Mutating a minibinder against a Hydractinia FGF1-like protein

The target is a fibroblast growth factor 1-like protein from Hydractinia symbiolongicarpus.

Target sequence: MKTNKSSLVYYALFICMLPMLSTSYVEKFKNSKLPSNKRNILLYSKHGHYLAIYPGGTVNATIDTNSTSIVLEMQTFGRYYKRIRRPGSYYLAINNQGEIVTRKKPRKNTLFREHFDGSYFWYENDANQYILALRANYRTKNKVKATNHTRPKHHIKKTQFLIAHVPYRLQKLSEQRQRP

The site combines strand residues, including R39, Y44, F116, F121 and L162 to A164, with loops carrying K46, H47, G118 to Y120 and H165. The binder has 65 residues.

Starting binder: MEKVKLKIKKYDDYLLYTFYREDGSVFSLEMPETQPKESALEVFRDFEKGQNGVDKIEFSEEEVE

The binder lays its third strand alongside the target, pairing its backbone at E30 with target I163. The following loop covers target F116 and F121, while the binder's helix runs across target Y120, L162 and Y44. All structures and binding effects here are computed, and none has been measured in the laboratory. Mutations always refer to the binder, and each variant is compared with the working design, the best one so far.

1. F27Y adds a hydroxyl to a third-strand phenylalanine that rests against target Y44. The predicted call is that binding is sharply down, and the starting design stays. The variant cannot be placed reliably on the target, so there are no new contacts to read. The hydroxyl may be hard to accommodate in this position.

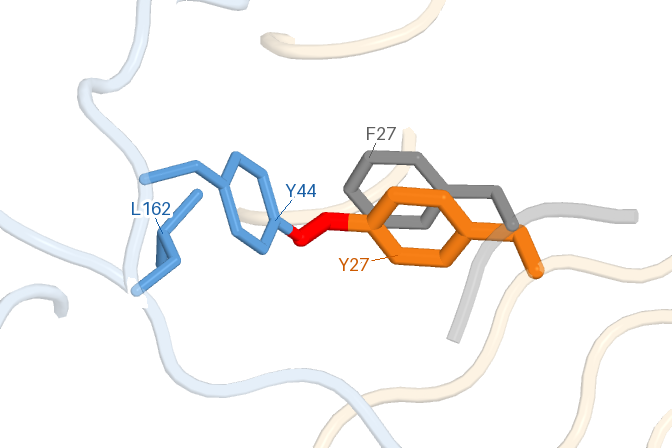
F27Y near target Y44 and L162, with the old side chain in gray, the new one in orange and target residues in blue. Each close-up shows one of several predicted models, with close polar atoms joined by dashes; the text follows the consensus of the predictions, so the two can differ.

2. F27Y now comes with two helix mutations, D46E and Q51L. Binder F27 contacts target Y44, D46 grazes target Y120, and Q51 lies against target H47 and hydrogen-bonds to its backbone. Predicted binding is far worse than that of the working design, and all three are dropped. Again no dependable binding mode emerges. F27Y does as much alone, so we learn little about its companions.

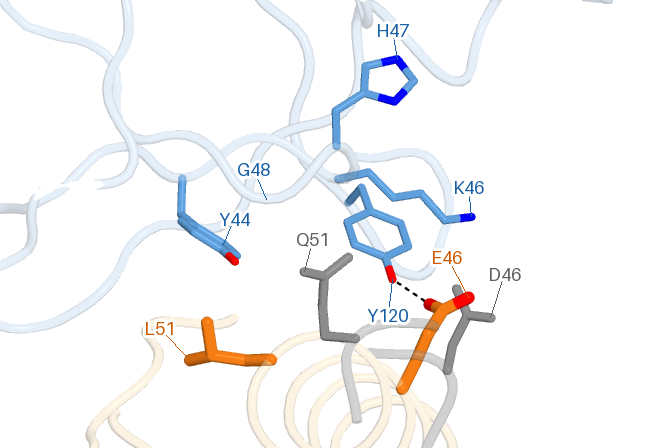
Q51L and D46E with target Y44, K46, H47, G48 and Y120.

3. F27L replaces the ring that meets target Y44 with a smaller aliphatic group. Predicted affinity holds, and the mutation is not adopted. The leucine only brushes target A164, while binder S28 trades its hydrogen bonds for a backbone pairing with target H165. An aromatic ring seems dispensable here, perhaps because the strand can settle slightly differently.

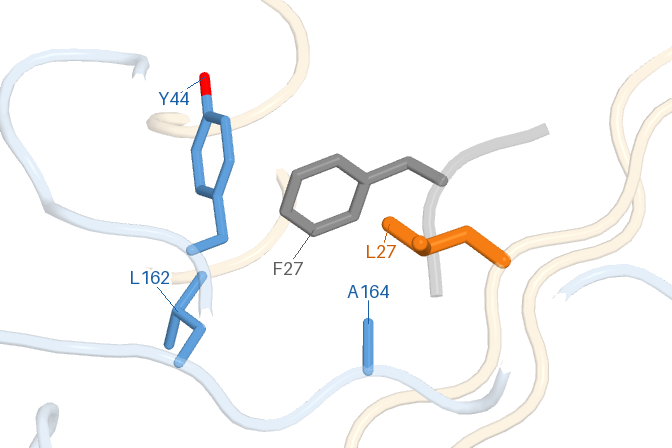
F27L with target Y44, L162 and A164.

4. Q35F puts an aromatic ring in the binder's loop, where glutamine touches target F116. It is a large predicted loss for binding and is discarded. The model finds no convincing placement for the variant. Two phenylalanines might be expected to stack, but this loop may have no room for a bulky, rigid side chain.

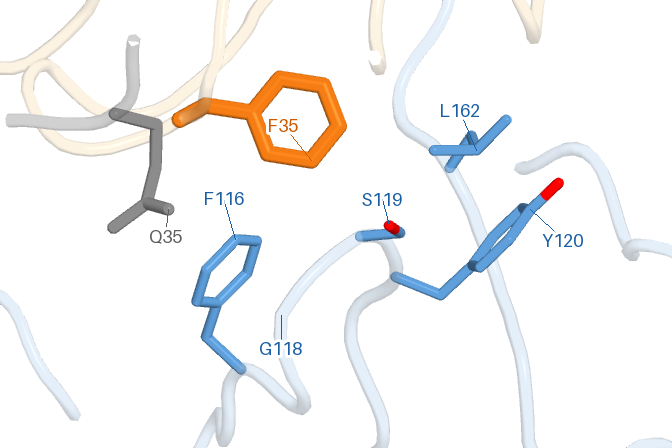
Q35F with target F116, G118, S119, Y120 and L162.

5. G50K replaces a helix glycine that makes no lasting contact with the target. In the model it appears to improve binding greatly, and this variant becomes the working design. The lysine lies against target K46 and the pose shifts: binder F27 moves from target Y44 to A164, S28 pairs backbones with target H165, and E30 reaches H165 too. Charge attraction cannot explain one lysine meeting another. More plausibly, the long side chain adds contact surface, and replacing glycine steadies the helix.

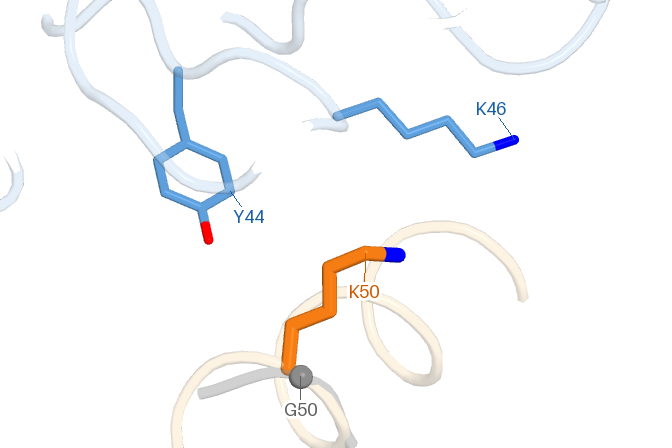
G50K with target Y44 and K46, the old binder laid onto the new pose.

6. F47L shrinks a helix residue that now sits against target Y44 and L162. The computed call is that binding is well down, so F47 stays. Leucine loses Y44 and only skims target Y120 and L162, and the backbone pairing of binder S28 with target H165 goes too. The phenyl ring probably fills a hydrophobic space that leucine cannot span.

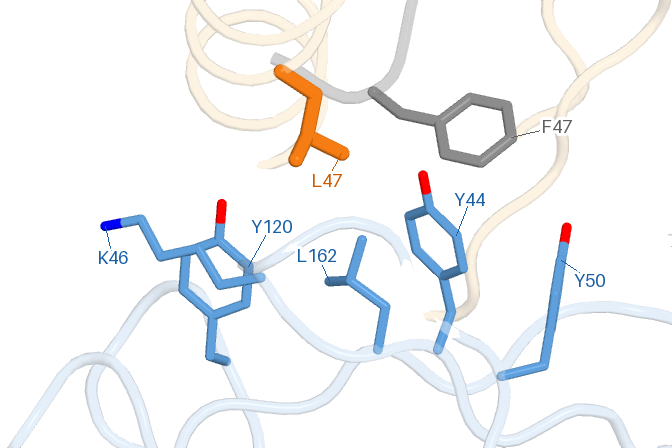
F47L with target Y44, K46, Y50, Y120 and L162.

7. L29M alters a third-strand residue in only glancing contact with target I163 and A164. Predicted binding is better than that of the working design, and M29 is carried forward. Methionine settles against target L162, and binder Q35 gains a hydrogen bond to the backbone of target G118. A longer, unbranched chain probably fits this hydrophobic spot more easily.

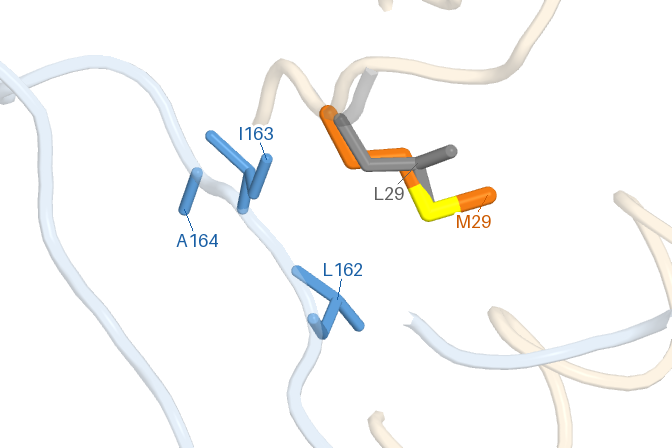
L29M with target L162, I163 and A164.

8. S28D, E30L and Q35L come together. Binder S28 pairs backbones with target H165. E30 forms a salt bridge with target R39, pairs backbones with I163 and hydrogen-bonds to H165, while Q35 contacts target F116 and G118. Predicted affinity decreases steeply, and the set is rejected. The pose shifts, D28 bonds to target Y44 in place of H165, and L35 keeps only F116. L30 retains the backbone pairing but loses both polar side-chain interactions. The missing salt bridge is a natural suspect, although this variant does not isolate it.

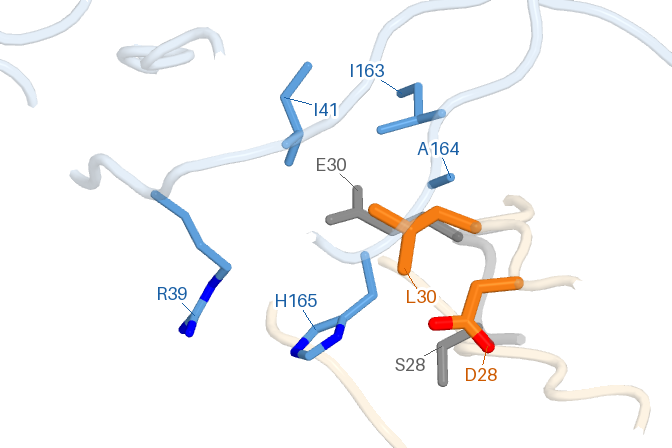
E30L and S28D with target R39, I41, I163, A164 and H165.

9. The next variant combines S28A, Q35A and E42Q. Binder S28 and Q35 make the contacts just described, and E42, on the helix, has no persistent partner on the target. The trio is a predicted gain for binding, and all three enter the working design. A28 keeps the backbone bond to target H165, A35 still touches target F116, and Q42 stays clear of the target. Binder K50 picks up target G48, though it and D46 each lose a hydrogen bond. Small side chains seem sufficient at 28 and 35, but the contacts do not tell us which mutation helps.

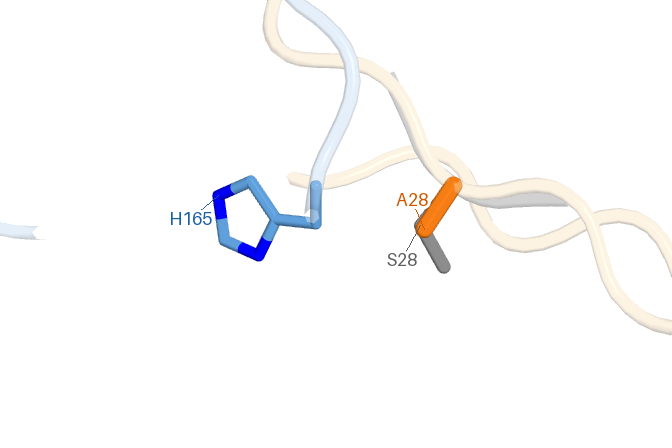
S28A with target H165.

10. M29L, F47M and Q51V change three residues around the target's Y44 and L162. Binder M29 touches L162, F47 touches both, and Q51 now lies against Y44 and hydrogen-bonds to it. In the model the combination appears to impair binding, and it is set aside. L29 still reaches L162, but M47 keeps only Y44, and V51 loses the hydrogen bond and most of its contact. Thinner coverage of this patch is a plausible cause, without any one mutation being singled out.

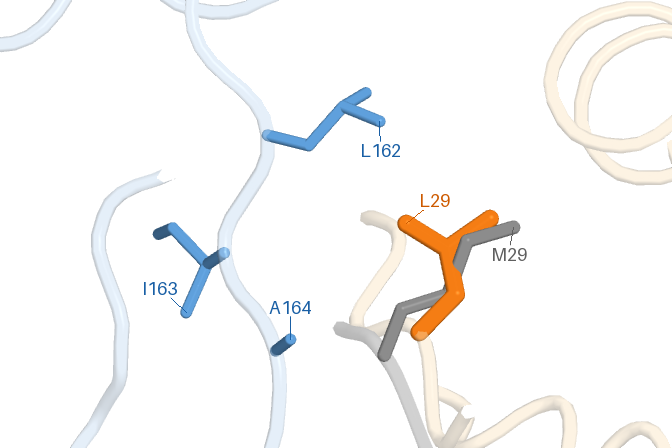
M29L with target L162, I163 and A164.

11. L16G, M29L and F47H are tried together. Binder L16, on the second strand, rests against target H165, M29 against L162, and F47 against Y44 and L162. The predicted call is that binding is far down, and none is kept. G16 loses touch with the target, and both L29 and H47 of the binder lose hold of L162. Glycine may also weaken the binder's own sheet, so several explanations overlap.

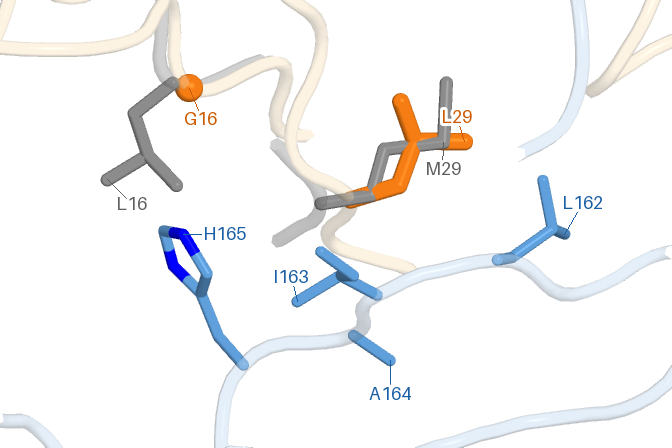
M29L and L16G with target L162, I163, A164 and H165.

12. Y14F removes the hydroxyl from a second-strand tyrosine lying against target R39 and H165. Predicted binding is about equal to that of the working design, which keeps Y14. Phenylalanine preserves both contacts, suggesting that the ring makes them and the hydroxyl adds little.

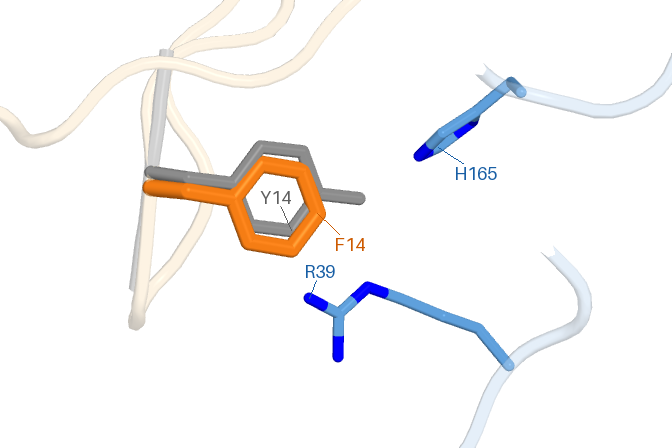
Y14F with target R39 and H165.

13. E30K reverses the charge of the residue that forms the salt bridge with target R39 and also contacts I163 and H165. Predicted affinity falls heavily, and E30 is retained. The lysine keeps the backbone pairing with I163 and touches target I41, but it brings a positive charge close to R39. Binder positions 14, 16 and 30 all lose contact with H165. Together with the E30L variant, this suggests that backbone pairing is not enough and that the acid matters.

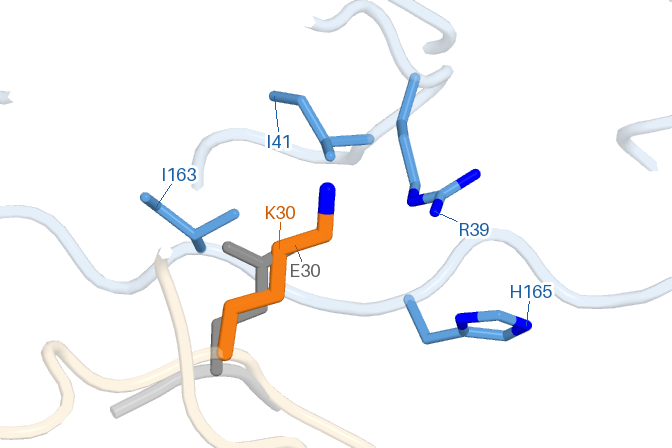
E30K with target R39, I41, I163 and H165.

14. F27Y is combined with F47M and K50N. At this stage binder F27 touches target L162 and A164, F47 touches Y44 and L162, and K50 lies along target H47 and G48. The set is a predicted loss for binding and is not taken forward. Y27 and M47 both let go of L162, and the shorter N50 merely grazes target K46. Tyrosine at 27 does allow a bound model here, but all three positions lose contact and any could contribute.

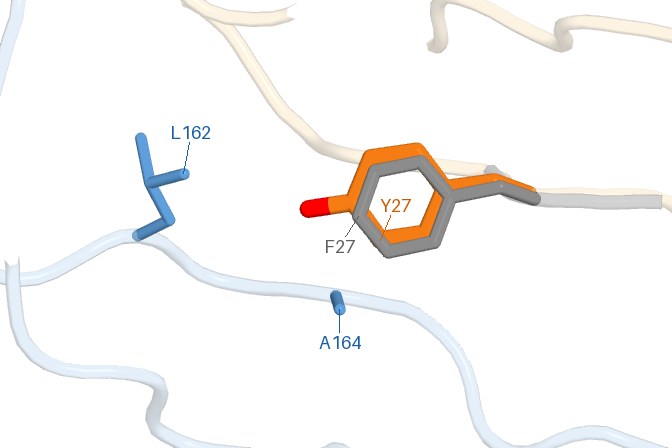
F27Y with target L162 and A164.

15. D46Y places a large ring on the helix, where aspartate makes only slight contact with target Y120. It appears to impair binding in the model, so D46 remains. The tyrosine lies against target K46 and hydrogen-bonds to its backbone and to target K157. However, binder V43 loses target L162, K50 loses G48, and Q51 no longer rests against Y44. The new interactions may cost the helix its seating, and removing an acid near target lysines could also hurt.

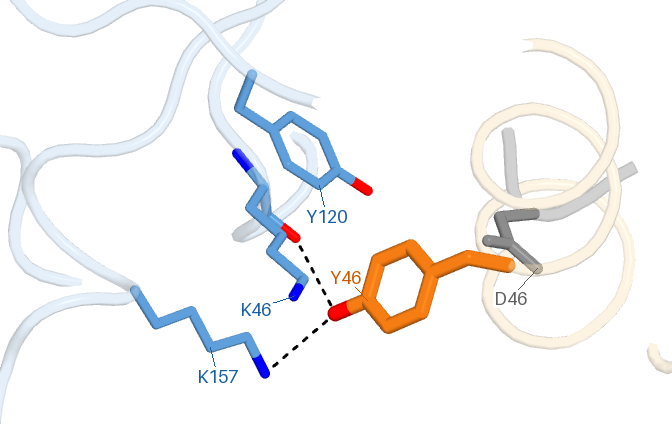
D46Y with target K46, Y120 and K157.

16. D13E lengthens an acidic loop residue that just reaches target N37. The computed call is that binding is flat, and the working design is unchanged. Glutamate hydrogen-bonds to target S36 and touches T76. These contacts lie at the rim of the site, where competition from water probably leaves little net benefit.

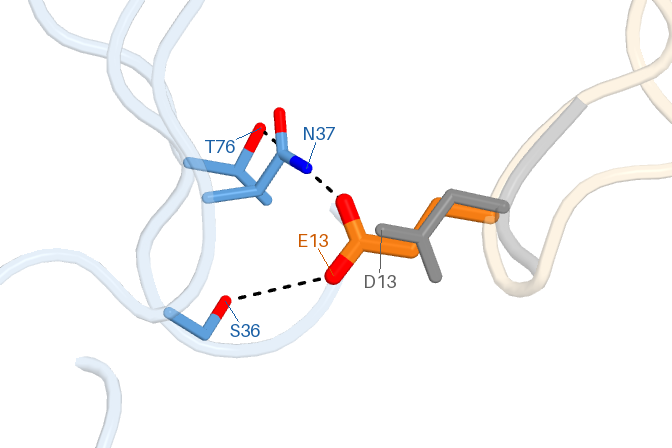
D13E with target S36, N37 and T76.

17. L16M swaps one hydrophobic side chain for another against target H165. Predicted binding is much the same as that of the working design, so L16 stays. Methionine maintains the contact, while binder A28 gains side-chain contact with H165 and Y14 and E30 lose theirs. The packing around this histidine seems able to rearrange at little cost.

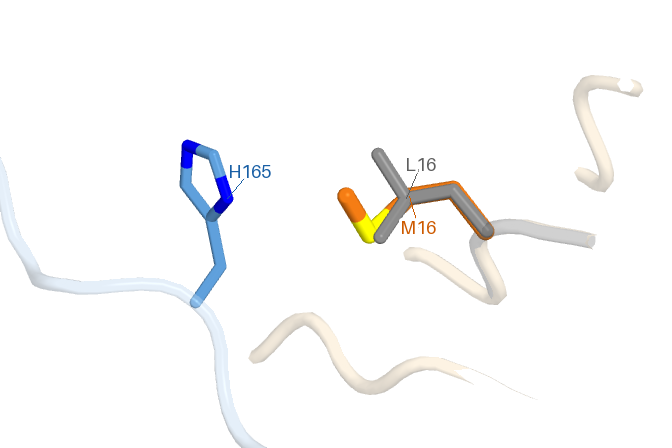
L16M with target H165.

The best design overall is variant 9, carrying S28A, L29M, Q35A, E42Q and G50K. Its predicted binding is far better than that of the starting design, and its interface is modelled with confidence.

Final binder: MEKVKLKIKKYDDYLLYTFYREDGSVFAMEMPETAPKESALQVFRDFEKKQNGVDKIEFSEEEVE

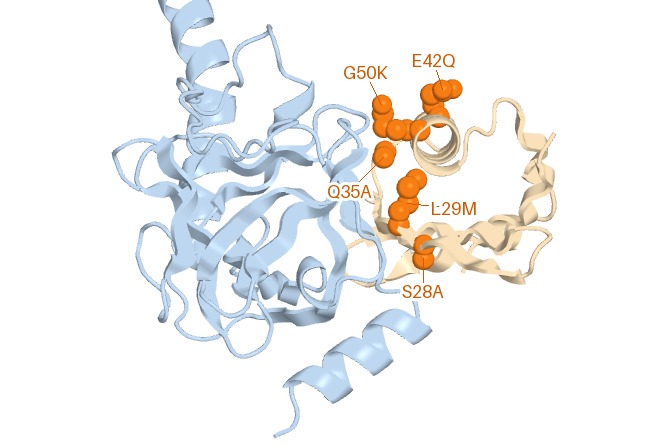
The final complex, with the target in pale blue, the binder in pale orange and side chains that differ from the start as orange spheres.

For this target, the predictions favor a binder strand that pairs backbones with target I163 and H165, with glutamate at binder position 30 facing target R39. They favor hydrophobic cover for target L162 from binder F27, M29, V43 and F47. Methionine is preferred to leucine at 29, and phenylalanine to leucine at 47, where it also meets target Y44 alongside binder Q51. At 50, lysine is much preferred to glycine and reaches the target's K46 to G48 stretch. Binder M31, P32 and A35 cover target F116, and alanine suffices at 28 and 35. There is some latitude around target H165, where the binder can use either tyrosine or phenylalanine at 14 and leucine or methionine at 16.

The models argue against a positive charge at binder position 30, tyrosine at 27 or 46, phenylalanine at 35 and leucine at 47. Extra contacts bring no predicted benefit when they merely touch the rim or come at the expense of those on target Y44 and L162.